# Editing a minibinder against a Burkholderia immunity protein

The target was immunity protein 10 of a Burkholderia polymorphic toxin system, possibly a single domain of it.

Target sequence: MDFRFFADVATYTVDDGIHVVGFADRDPPISYVILQRGVEDDEQDQALGHDTYYMEVCENGVAGYGGVESVSWRGEMLNIELAPDAAWAEGLGLVTIVVRATDGLEQVKQGLAAIFSGTPTRLRVD

Starting minibinder: MELTEEKILRLAKRLVIHIVFQFGLNPEEKEETVEIMAELFRQGKEQNEIKSIIKALWREIRR

Computed backbone of the complex, before any changes:
Amino acid sequence: MDFRFFADVATYTVDDGIHVVGFADRDPPISYVILQRGVEDDEQDQALGHDTYYMEVCENGVAGYGGVESVSWRGEMLNIELAPDAAWAEGLGLVTIVVRATDGLEQVKQGLAAIFSGTPTRLRVD
Amino acid sequence: MELTEEKILRLAKRLVIHIVFQFGLNPEEKEETVEIMAELFRQGKEQNEIKSIIKALWREIRR
């Protein structure tokens, strides 16, 4: 099962010690992806499984910790592959974002690196 | 596992990000929402339920 949208909004912020990368079709968003990762993890985060990234796809869509197999950004095409056994994804296997936004993309790419740092996710950003 | 107040606040601050992004919350709205989320965590509600409750609240507010 695949989901695809055009992103005119792409942002990276660090908010209250949390890396946040967002892609949205517009502002306010209808179609979006949010990725977040704490800058630091403590012992309780590790015990709860919150010591990794969290991903949400659209309102009333799917969201959860971990489960991203690969992220590949080539040209305007950003493909996020979800692991087949990521239960929170409810059968969603691929999210394709056509990134039309042009401002701040280097920062967004840095944010993606921070989000997936130290995880098994295969990250390729051209 | 019993959540400390410090952890409850961290969870609320992580979760409010989705609301800020989706609804364009200003700093005061964000802070108020964090407090509501923290209370829901104290009640033992799960993260996805809290997110659903808070999204419903902001849909009504922004209506």

All structures and outcomes here were computed, and none was measured.

## Step 1: M1P + K7Y

Binder M1, at the amino terminus, lay against target A47 and L48. Binder K7, in helix 1, touched target Q44 and L48 and formed a salt bridge with D45. Placed in the starting design, M1P + K7Y shifted predicted binding favorably, and both edits were carried forward.

P1 made no lasting contact. Y7 rested against target Q44, D45 and L48 and hydrogen-bonded to D45 and H50. A ring that covers helix surface while offering a hydroxyl plausibly suited this site, although neither edit was tried alone.

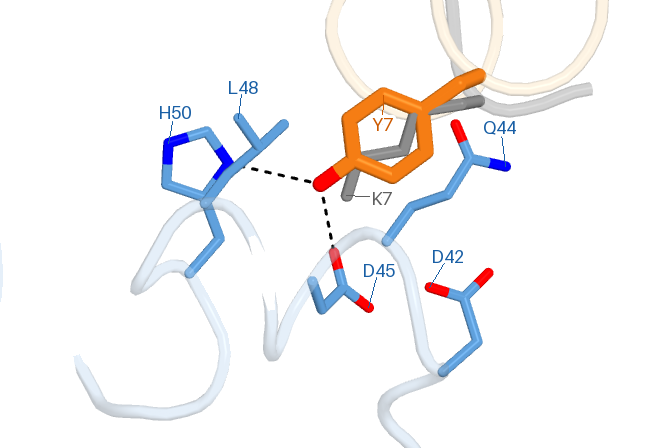
K7Y with target Q44, D45, L48 and H50; in close-ups the old side chain is gray, the new one orange and the target's residues blue. These views use one predicted model apiece and draw its polar contacts as dashes; the description keeps to bonds found in a majority of the models.

## Step 2: F21A + K55M

Binder F21, in helix 1, sat on the target's strands at G22, A24, Y32 and I34. Binder K55, in helix 3, hydrogen-bonded to target Y32 and paired with E56. With F21A + K55M applied, predicted binding was greatly reduced, and the pair was discarded.

A21 only grazed target loop residues D27 to P29, and M55 leaned on E59. Binder H18 also lost its hold on target I34, Q36 and Y54. Removing a large nonpolar anchor and a polar partner together probably unseated the helices.

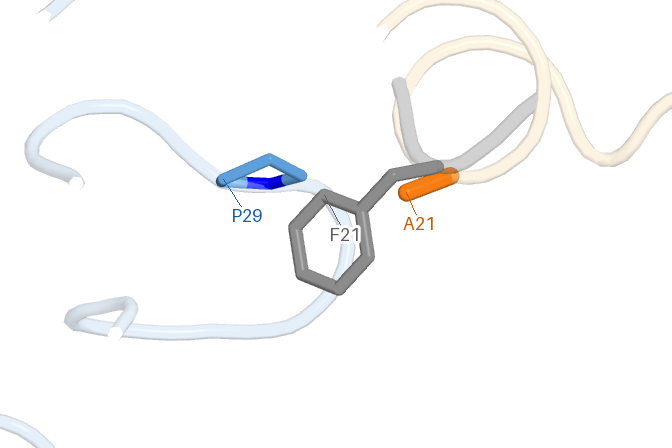
F21A with target P29, the old binder laid onto the new pose.

## Step 3: Y7F + R10E

Binder Y7 touched target Q44, D45, L48 and H50, and binder R10, a turn farther along, formed salt bridges with D42 and D45. Predicted affinity for the Y7F + R10E variant went down sharply, so neither edit was kept.

F7, lacking the hydroxyl, retained only target Q44, which E10 merely brushed. The lost hydrogen bonds and a negative charge placed near aspartates could each have contributed.

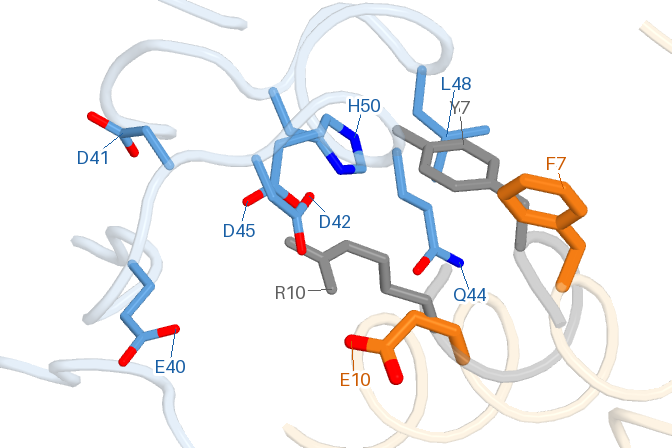
Y7F + R10E with target D42, Q44, D45, L48 and H50.

## Step 4: R10N

This edit changed only binder R10, the partner of target D42 and D45. In the prediction, R10N left the binder holding the target less tightly, and arginine stayed.

N10 had no persistent partner, and binder H18 lost its hydrogen bond to target Q36. Since even a neutral replacement did harm, the acidic patch appeared to reward a long, positive side chain.

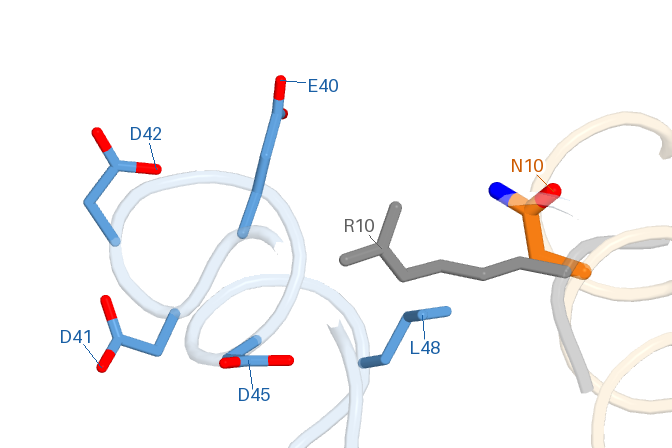
R10N with target E40, D41, D42 and D45.

## Step 5: I17G + Q22E

Binder I17 lay against target I18 and V20, while binder Q22 touched and hydrogen-bonded to target Y32 and E59. The I17G + Q22E variant had far lower predicted affinity than the best design so far and was dropped.

The complex could not be modelled reliably, so its contacts were unknown. Glycine removes a nonpolar side chain and tends to weaken helices, and glutamate might have repelled target E59. Either could explain the result.

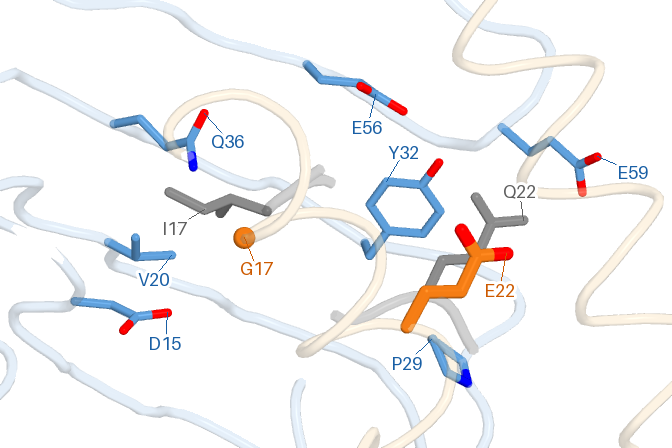
I17G + Q22E with target V20, Y32 and E59.

## Step 6: R14Q

Binder R14, in helix 1, touched target I18, made a backbone hydrogen bond with Q36 and formed a salt bridge with D45. Placed in the best design so far, R14Q shifted predicted binding unfavorably and was not retained.

Q14 preserved the contacts with target I18 and Q36 but could not replace the salt bridge. The charge pairing with D45 was therefore the likeliest loss.

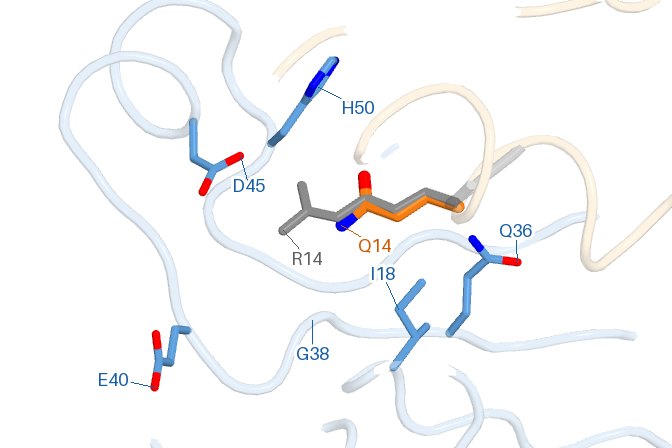
R14Q with target I18, Q36 and D45.

## Step 7: L11S + R14N

Binder L11 made only glancing contact with target H50, and binder R14 engaged I18, Q36 and D45. With L11S + R14N applied, binding was presumably much reduced, as modelled, and both edits were set aside.

N14, like glutamine, kept target I18 and Q36 but lost D45. S11 found no stable partner, and binder Y7 lost its hydrogen bond to D45. The drop exceeded that of R14Q, perhaps because of the shorter amide, the loss of leucine, or both.

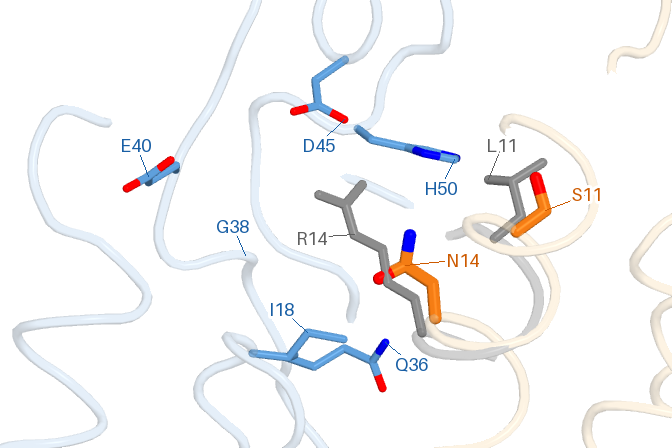
L11S + R14N with target I18, Q36, D45 and H50.

## Step 8: I17V

Binder I17, in helix 1, rested on the target strand residues I18 and V20. Predicted affinity for the I17V variant went up, and it became the best design so far.

V17 kept target V20 and now touched D15 and Q36, while the contact with I18 receded. One methylene fewer may have let the helix settle more comfortably against the strands. Read alongside the glycine variant, this suggested a preference for a compact nonpolar side chain.

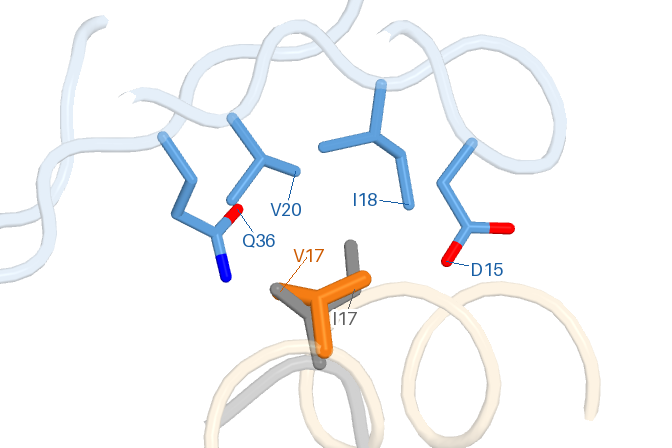
I17V with target D15, I18, V20 and Q36.

## Step 9: L11V + R14D

Binder L11 skimmed target H50, while binder R14 lay against I18 and Q36 and paired with D45. L11V + R14D probably left the binder holding the target far less tightly, according to the prediction, and the pair was rejected.

No dependable binding arrangement emerged. Aspartate at position 14 would be expected to repel target D45, consistent with the earlier losses on removing this arginine, but the share due to L11V was unknown.

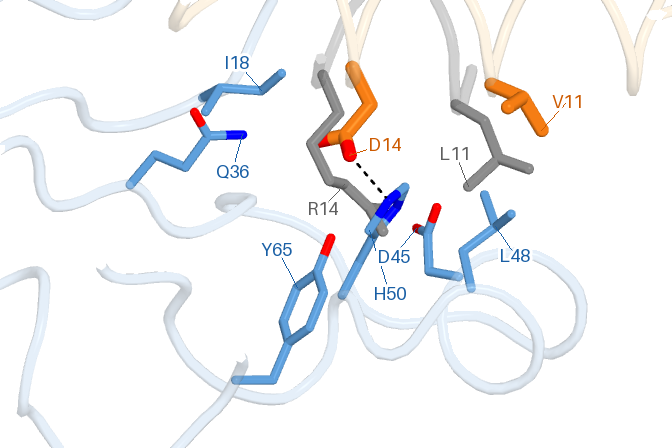
L11V + R14D with target I18, Q36, D45 and H50.

## Step 10: R59N

Binder R59, late in helix 3, formed a salt bridge with target E59. The R59N variant had a predicted affinity similar to that of the best design so far, which remained unchanged.

N59 hydrogen-bonded to the same glutamate, and binder V17 and its neighbors showed no loss of contacts. A neutral polar partner seemed sufficient at this edge of the interface.

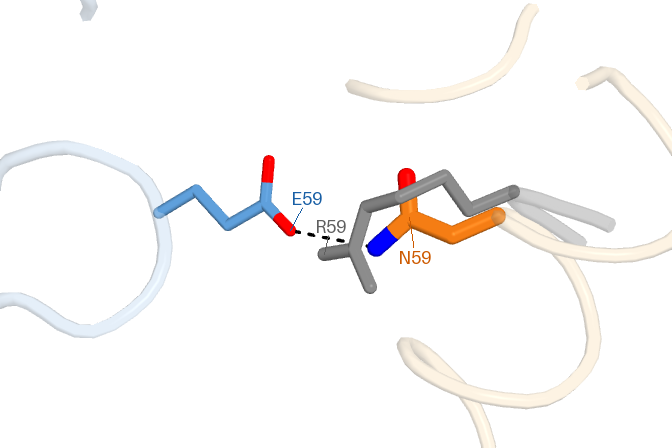
R59N with target E59.

## Step 11: K55L

Binder K55 hydrogen-bonded to target Y32 and formed a salt bridge with E56. Placed in the best design so far, K55L shifted predicted binding very unfavorably and was discarded.

L55 had no lasting target contact, and binder N48 and K51 both lost their hydrogen bonds to target Y54. Leucine cannot donate a side-chain hydrogen bond, and losing that attachment apparently loosened more of helix 3. The methionine in step 2 had the same limitation.

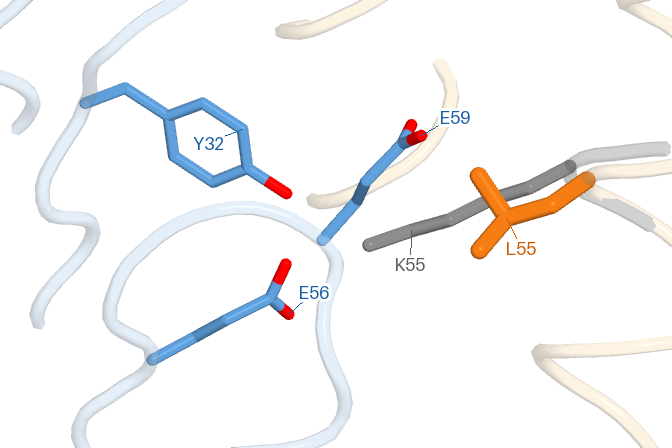
K55L with target Y32, E56 and E59.

## Step 12: L11F + R59Q

Binder L11 lightly touched target H50, and binder R59 paired with target E59. With L11F + R59Q applied, predicted binding was reduced, and neither edit was kept.

F11 pressed against target H50, and Q59 hydrogen-bonded to E59. Binder R14 gained a hydrogen bond to the H50 backbone, but Y7 lost its bond to target D45 and R10 its bond to the E40 backbone. Because another amide had been tolerated at position 59, disturbance from the bulky F11 was the likelier, though unproven, cause.

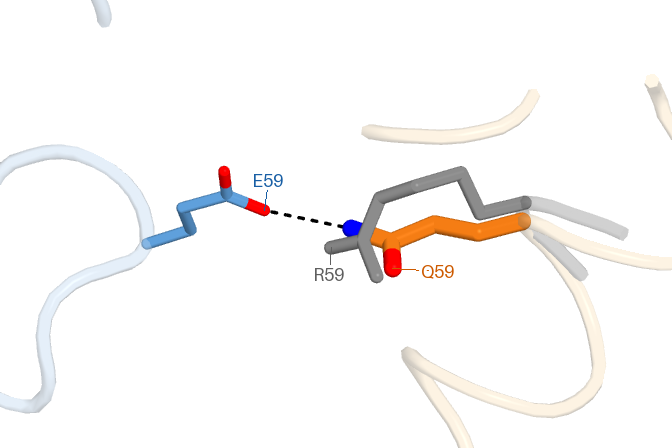
R59Q with target E59.

## Step 13: Q47P + K51L

Binder Q47 and K51, both in helix 3, hydrogen-bonded to target Y54, and K51 also formed a salt bridge with E56. Predicted affinity for the Q47P + K51L variant went up, and both edits were carried forward.

P47 lay against target Y54, while L51 only brushed Y54 and E56. Binder R14 gained a hydrogen bond to the target E40 backbone, though binder K30 lost its salt bridge with D16. Proline is often tolerated at the start of a helix and may have suited the tyrosine ring, but the contacts did not clearly explain the gain.

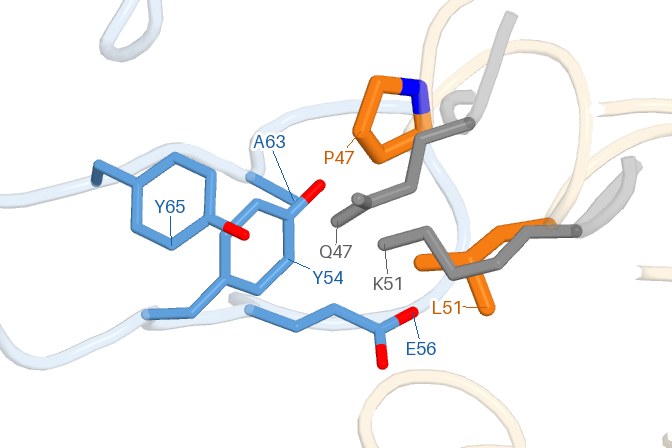
Q47P + K51L with target Y54, E56 and Y65.

## Step 14: L3N + R59A

Binder L3, in the opening loop, grazed target Q44 and L48, and binder R59 paired with target E59. The model indicated that L3N + R59A left the binder holding the target much less tightly, so the pair was dropped.

Neither new residue kept a target partner. Binder Y7 lost contact with target D45, and R10 lost its hydrogen bond to the E40 backbone. L3 may have helped position helix 1, and alanine could not hydrogen-bond to E59 as asparagine had, but these effects were not separated.

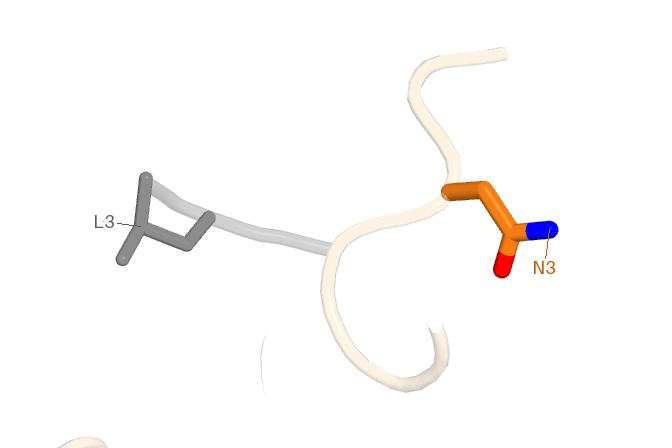
L3N, the old binder laid onto the new pose, with no target residue close enough to be drawn.

## Step 15: L15I + F21I

Binder L15 touched target Y54, and binder F21 covered target G22, F23, A24, Y32 and I34. Against the best design so far, the L15I + F21I variant had far lower predicted affinity and was rejected.

Its placement on the target was too uncertain to read contacts from. Isoleucine may have been unable to cover the surface that the flat ring had, in keeping with the alanine variant. The altered branching at position 15 could also have mattered.

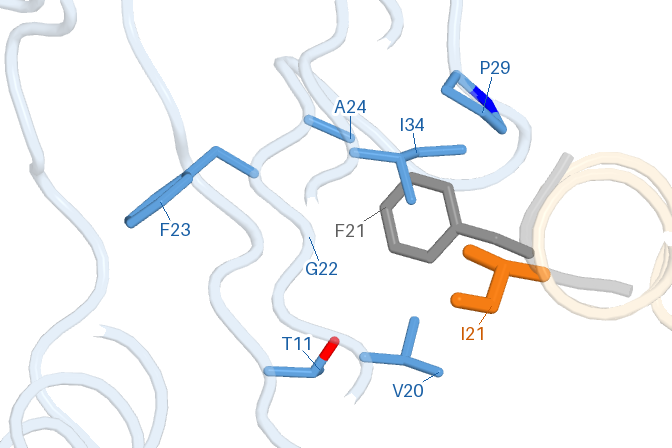
F21I with target G22, F23, A24 and I34, the variant laid onto the earlier design's pose.

## Step 16: Q22V + M37I + K55Y

Binder Q22 touched target Y32 and hydrogen-bonded to Y32 and E59, while binder M37, in helix 2, had no regular target contact. Binder K55 hydrogen-bonded to target Y32, paired with E56 and touched E59. Placed in the best design so far, Q22V + M37I + K55Y shifted predicted binding favorably, and all were kept.

V22 rested on target Y32, and I37 stayed out of the interface. Y55 hydrogen-bonded to Y32 and E56 and lay against E56 and E59. Binder N48 gained a backbone hydrogen bond with target Y54, and L51 settled against E56. Unlike leucine or methionine, tyrosine preserved hydrogen bonding at position 55, suggesting that this mattered more than charge, although no single edit could be credited.

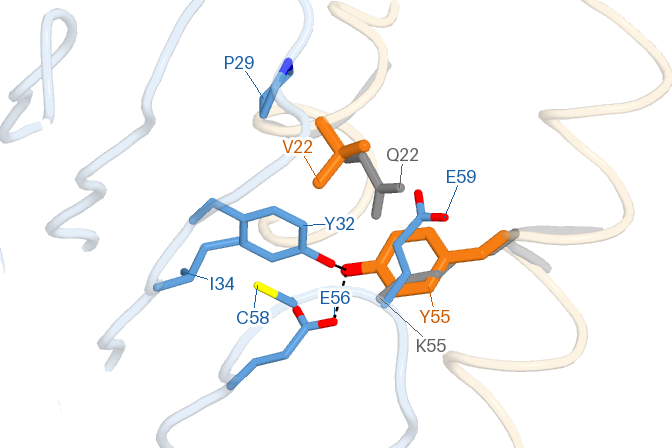
Q22V + K55Y with target Y32, E56 and E59.

## The resulting design

The design from step 16 was the best overall, with a confidently modelled interface and far better predicted binding than the start. It carried M1P, K7Y, I17V, Q22V, M37I, Q47P, K51L and K55Y.

Final sequence: PELTEEYILRLAKRLVVHIVFVFGLNPEEKEETVEIIAELFRQGKEPNEILSIIYALWREIRR

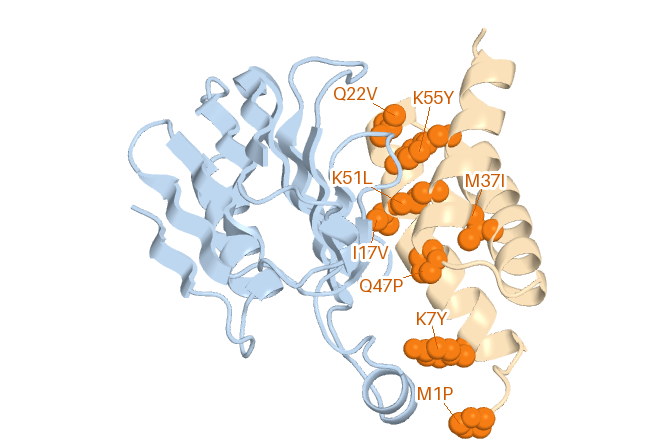
The whole final complex, with the target pale blue, the binder pale orange and side chains that differ from the start as orange spheres.

## What the predictions favored

Binder helix 1 carried most of the interface. At its first turns, the predictions favored arginines at positions 10 and 14, facing target D42 and D45, with Y7 supplying a ring and hydroxyl nearby. Farther along, they favored compact V17 against target V20 and aromatic F21 over G22, A24, Y32 and I34. Binder H18 hydrogen-bonded to target Q36 and E56 but was never varied.

On helix 3, position 55 appeared to need a long hydrogen-bond donor, lysine or tyrosine, for target Y32 and E56. Position 59 accepted arginine or asparagine. Nonpolar residues were accommodated at binder positions 22, 47 and 51, beside target Y32 and Y54.

The predictions argued against neutral or acidic replacements at binder positions 10 and 14, and against a purely nonpolar side chain at 55. On weaker evidence from combined edits, they also disfavored shrinking F21, placing glycine at 17 or glutamate at 22, and replacing L3, L11 or L15.